A tryptophan, set beside a proline in a loop, marks the binding site on this target, an OmpR/PhoB-type domain-containing protein from an unclassified Mesorhizobium. The binder is an antibody Fv, with residues numbered sequentially along each chain. Every structure and outcome here is computed, and none comes from a laboratory measurement.

Target: MNPRSSKTIVVNGITLDFAAGILRDSQGKDVVFRSQAFAVLEYLSRHTDRVVTKDELMQAIWPGIAVTDDSLVQCIGDIRRALRDKNQMALKVVPKRGYRLAIDAAEWPIEPTGGAGRRPS

Starting antibody: VH: QVQLVESGGGVVQPGGSLRLSCAASGFTFSNYAMHWVRQVPGKGLEWVAIIWKTPDIKYYADSVQGRFTISRDNSKKTLFLRMNSLRAEDTAVYYCAKMLDISDAFDYWGQGTLVTVSS VL: DIQMTQSPSTLSASVGDRVTITCRASQGIRSYLAWYQQKPGKAPKLLIYKASTLQSGVPSRFSGSGSGTEFTLTITSLQPEDFATYYCQQYYYRPTFGQGTKVEIK

Each step makes swaps in the template, the best design so far.

## Step 1

Does swapping heavy-chain Lys53 to Phe and light-chain Tyr32 to Lys weaken or strengthen the association? It weakens it greatly in the prediction.

Lys53 hydrogen-bonds to the backbone of target Gln59 and Trp62, which phenylalanine's ring cannot do. Tyr32 packs against and hydrogen-bonds to target Arg34, which might repel a lysine. The variant has no reliable pose, and either swap could be responsible.

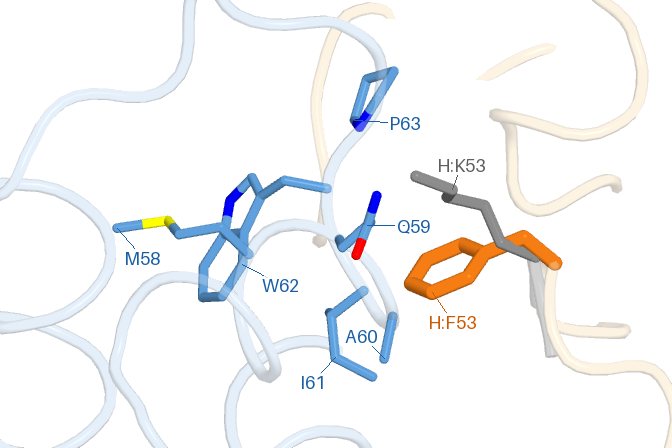
Heavy-chain Lys53 to Phe, overlaid on the earlier pose near target Gln59 and Trp62, with the old side chain gray, the new orange and the target blue. These views use one predicted model apiece and draw its polar contacts as dashes; the text counts only contacts that most of the models share.

## Step 2

Is binding poorer with heavy-chain Asp101 to Gly, light-chain Tyr32 to Leu and light-chain Tyr92 to Thr? Yes, it is predicted to be poorer.

Asp101 only grazes target Pro63, but both tyrosines lie against target Arg34, and Tyr92 also touches target Val32. Losing two rings may leave the arginine unsupported, though the new pose is too uncertain to tell.

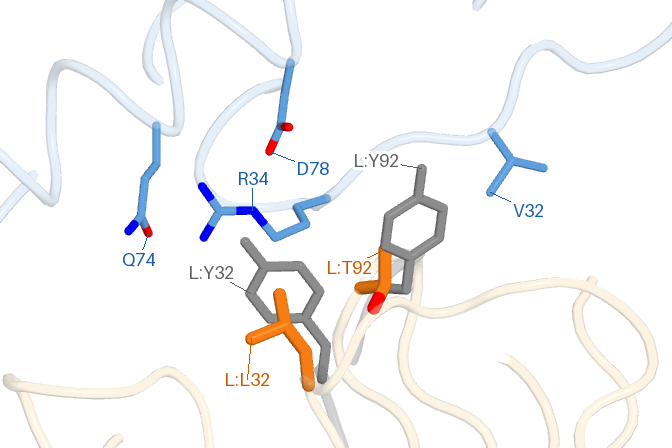
Light-chain Tyr92 to Thr and Tyr32 to Leu, overlaid on the earlier pose near target Val32 and Arg34.

## Step 3

Do heavy-chain Lys53 to Thr, heavy-chain Asp101 to Asn and light-chain Tyr93 to Phe make binding tighter or looser? Tighter, the model predicts, and all three enter the template.

Thr53 trades the lysine's hydrogen bonds for one to the backbone of target Ala60, and packs on target Pro63. Asn101 rests against target Ile65, a greasy neighbour that may prefer an uncharged partner. Phe93 gives up a hydrogen bond to target Asp30 but reaches target Ile22. Heavy-chain Asp104 also gains a hydrogen bond to target Gln36. No single swap can claim the gain.

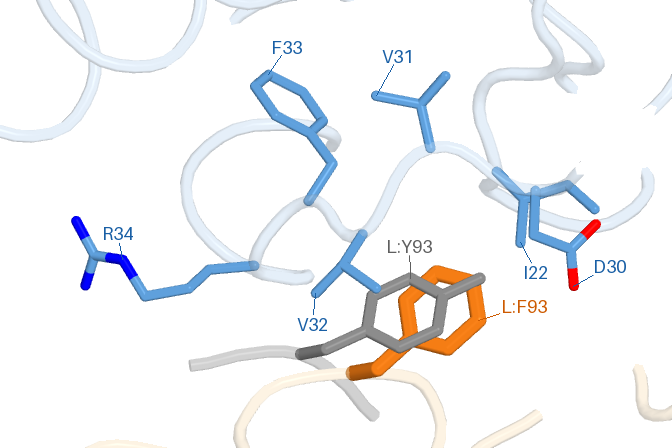
Light-chain Tyr93 to Phe beside target Ile22, Asp30 and Val32.

## Step 4

Is affinity lost with heavy-chain Thr54 to Val and Lys58 to Ile? Yes, predicted affinity falls.

In this template, Thr54 just brushes target Tyr43 and Ala60, and Lys58 hardly reaches target Phe18 and Ala19. Such faint contacts do not explain the loss, and the variant cannot be placed confidently.

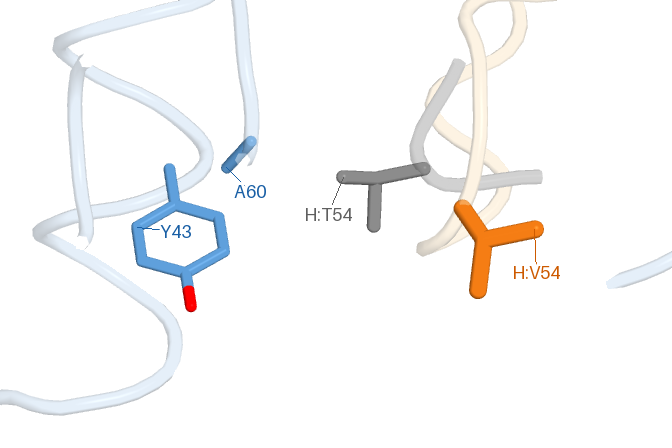
Heavy-chain Thr54 to Val near target Tyr43 and Ala60.

## Step 5

Is the effect of heavy-chain Thr53 to Ser, Ile57 to Tyr and Tyr59 to Phe positive, negative or null? Strongly negative, as modelled.

No dependable pose emerges, so the causes are guesses. Serine offers target Pro63 less surface, and tyrosine may crowd the spot where Ile57 meets target Glu42. Phe59 lacks the hydroxyl that bonds to that same glutamate.

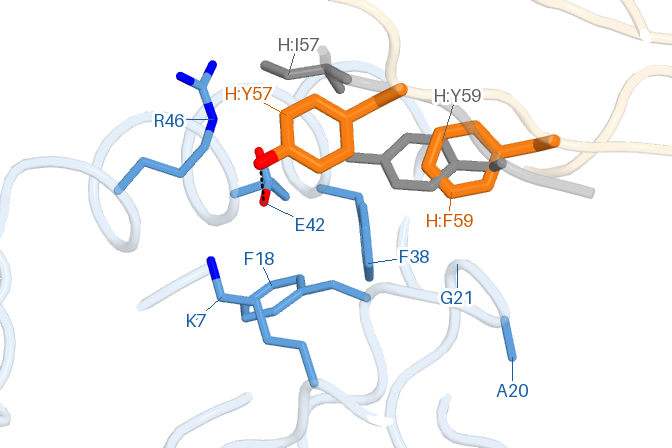
Heavy-chain Tyr59 to Phe and Ile57 to Tyr near target Phe38, Glu42 and Arg46.

## Step 6

Would heavy-chain Asn101 to Gln and Asp104 to Glu help or hurt? They help greatly in the prediction, and both join the template.

Each side chain grows by one carbon. Gln101 still packs on target Ile65, now hydrogen-bonds to the backbone of target Pro63, and uses its own backbone to bond to target Gln36 and Trp62. Glu104 keeps its packing on Gln36 but loses the aspartate's hydrogen bonds to Gln36 and target Ser35. The new bonds at 101 offer a plausible reason, but neither swap is tested alone.

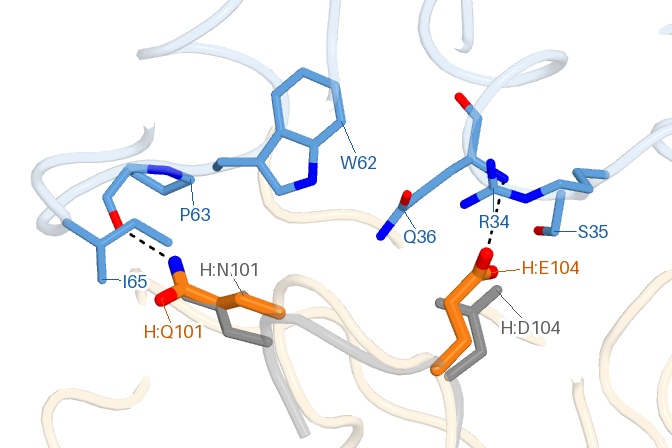
Heavy-chain Asn101 to Gln and Asp104 to Glu among target Gln36, Trp62, Pro63 and Ile65.

## Step 7

Do heavy-chain Glu104 to Gly and light-chain Tyr92 to Leu strengthen or weaken the association? The computed association is much weaker.

Glycine removes the side chain that lies on target Gln36, and leucine replaces the flat ring against target Val32 and Arg34. Either loss of packing could matter, but the variant's placement is uncertain.

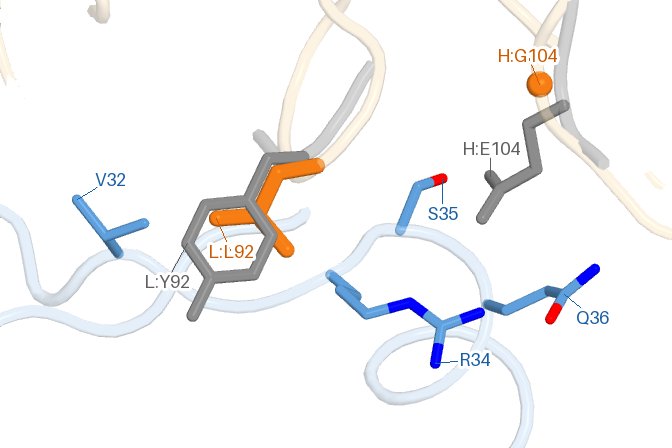
Light-chain Tyr92 to Leu and heavy-chain Glu104 to Gly, overlaid on the earlier pose near target Arg34 and Gln36.

## Step 8

Does the antibody bind more poorly with heavy-chain Tyr59 to Thr and Ile102 to Thr? Yes, far more poorly, according to the model.

Tyr59 spans target Phe18, Ala20, Gly21 and Phe38 and hydrogen-bonds to target Glu42, whereas Thr59 touches only Gly21. Thr102 keeps a backbone bond to target Gln36 and packs on target Val67, but loses the isoleucine's contact with target Trp62 and Ile65. Both hydrophobic patches appear less well covered.

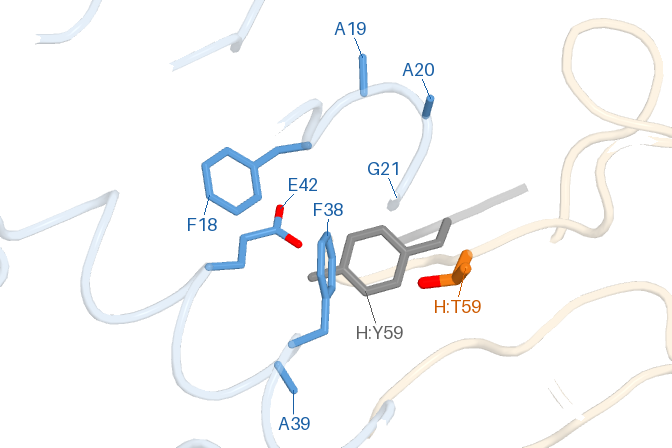
Heavy-chain Tyr59 to Thr near target Phe18, Gly21, Phe38 and Glu42.

## Step 9

Is binding tighter or looser with heavy-chain Tyr59 to Thr alone? It is predicted to be looser.

Threonine touches target Ala19, Ala20 and Gly21 but misses both phenylalanines and Glu42. A new hydrogen bond from light-chain Arg94 to the backbone of Ala20 evidently does not compensate. The loss is milder than in step 8, suggesting that heavy-chain Ile102 matters too.

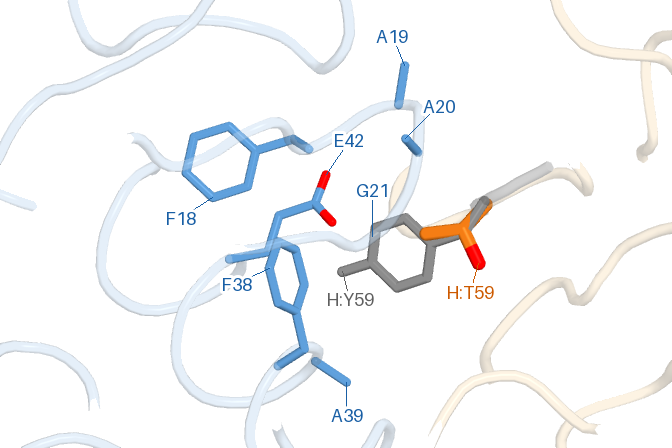
Heavy-chain Tyr59 to Thr beside target Ala19, Ala20 and Gly21.

## Step 10

Does light-chain Tyr32 to Arg cost affinity? Yes, the predicted loss is large.

Although the pose is unreliable, this single swap points to the tyrosine's value. Its ring and hydroxyl suit target Arg34, while arginine would bring one positive charge up to another.

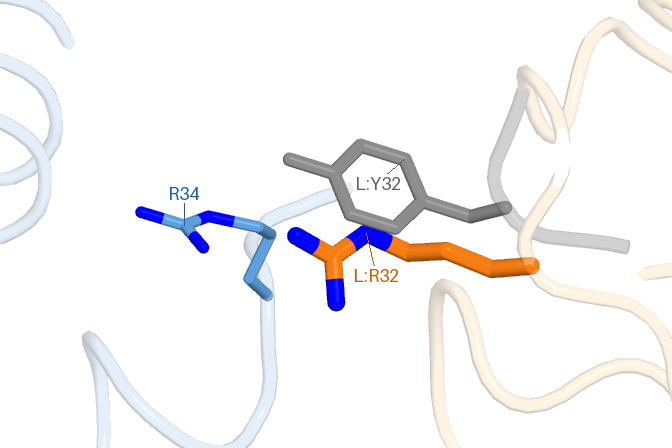
Light-chain Tyr32 to Arg near target Arg34.

## Step 11

Is heavy-chain Ile57 to Lys positive, negative or null for affinity? The computed effect is sharply negative.

Ile57 packs against target Glu42 and Tyr43. Lysine might seem a good partner for the glutamate, yet no trustworthy pose forms. Compact hydrophobic packing probably matters more here, and nearby target Arg46 may repel the charge.

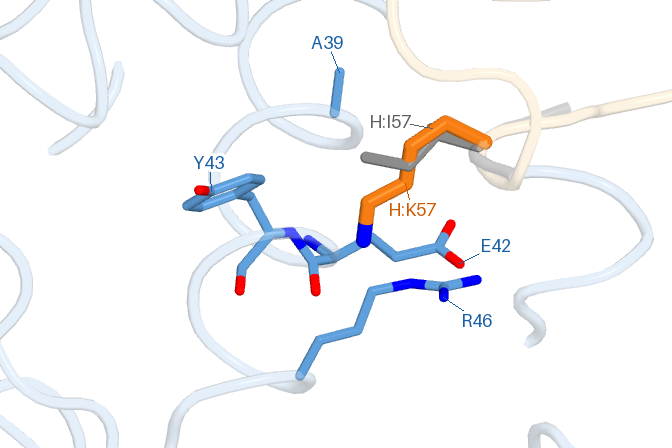
Heavy-chain Ile57 to Lys, overlaid on the earlier pose near target Glu42, Tyr43 and Arg46.

## Step 12

Would light-chain Phe93 to Asn help or hurt? It is expected to hurt badly.

Phe93 lies against target Ile22, Asp30, Val32 and Phe33, a mostly nonpolar surface. A small polar amide presumably cannot cover it, though the model settles on no clear pose.

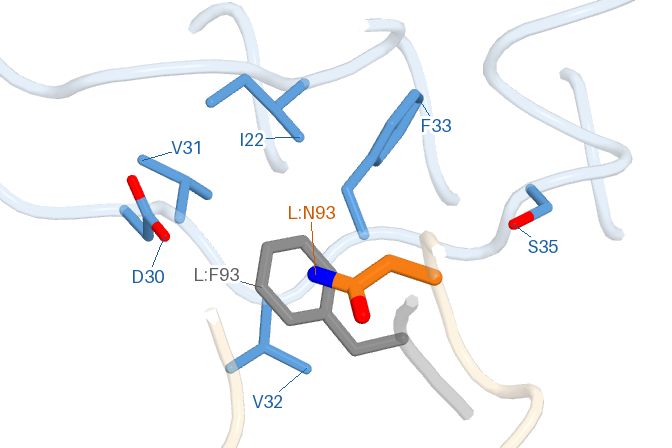
Light-chain Phe93 to Asn near target Ile22, Val32 and Phe33.

## Step 13

Do heavy-chain Asp56 to Glu, heavy-chain Tyr59 to Phe and light-chain Tyr32 to Val weaken or strengthen the association? They weaken it markedly in the model.

Asp56 makes a salt bridge and a backbone hydrogen bond with target Arg46, while Glu56 merely rests against it. Phe59 keeps most of the ring's packing but loses target Glu42. Light-chain Val32 has no lasting contact with the target. Polar bonds vanish at all three positions, so the blame cannot be divided.

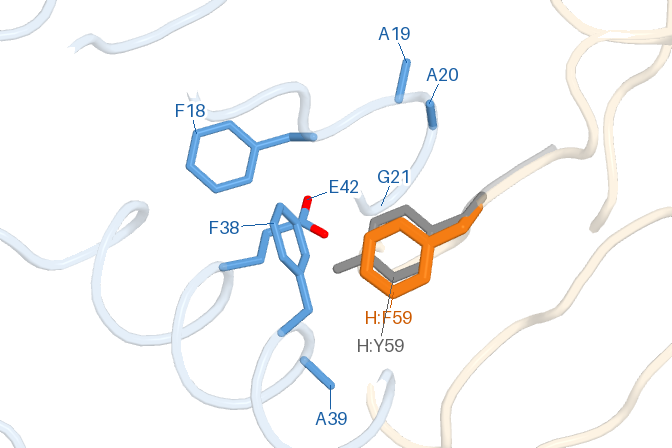
Heavy-chain Tyr59 to Phe beside target Phe18, Phe38 and Glu42.

## Step 14

Does heavy-chain Thr54 to Val alone make binding poorer? No, predicted binding is stronger, and the swap enters the template.

Thr54 now packs on target Tyr43 and hydrogen-bonds to the backbone of target Ala60. Valine, similar in shape but nonpolar, gives up that bond and packs on both, which seems the better fit. The loss in step 4 may therefore reflect heavy-chain Lys58 to Ile or the older template.

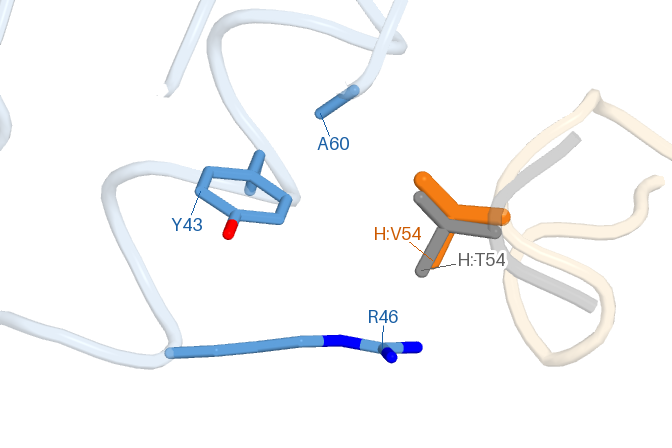
Heavy-chain Thr54 to Val beside target Tyr43 and Ala60.

## What the target wants

The best design carries heavy-chain Thr53, Val54, Gln101 and Glu104, plus light-chain Phe93. Its predicted binding is far better than the starting antibody's, with moderate confidence in the interface.

Final antibody: VH: QVQLVESGGGVVQPGGSLRLSCAASGFTFSNYAMHWVRQVPGKGLEWVAIIWTVPDIKYYADSVQGRFTISRDNSKKTLFLRMNSLRAEDTAVYYCAKMLQISEAFDYWGQGTLVTVSS VL: DIQMTQSPSTLSASVGDRVTITCRASQGIRSYLAWYQQKPGKAPKLLIYKASTLQSGVPSRFSGSGSGTEFTLTITSLQPEDFATYYCQQYYFRPTFGQGTKVEIK

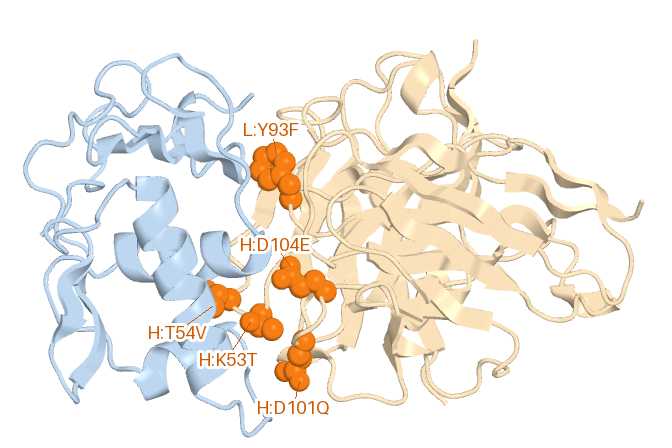
The final complex, with the target pale blue, the antibody pale orange and the changed side chains as orange spheres.

The predictions favor aromatic rings at three places: heavy-chain Tyr59 over target Phe18 and Phe38, with its hydroxyl on Glu42; light-chain Tyr32, and probably Tyr92, against target Arg34; and light-chain Phe93 on target Ile22, Val32 and Phe33.

They also favor branched hydrophobic side chains at heavy-chain 54 and 57, against target Tyr43, and at heavy-chain 102, against target Trp62 and Ile65. Polar partners, tested only in combination, complete the interface. Heavy-chain Thr53 and Gln101 bond to the target's backbone, heavy-chain Asp56 meets target Arg46, and heavy-chain Glu104 ends up in a salt bridge with target Arg34.

The predictions disfavor positive charge at light-chain 32 or heavy-chain 57, and small polar replacements for the rings at heavy-chain 59 or light-chain 93.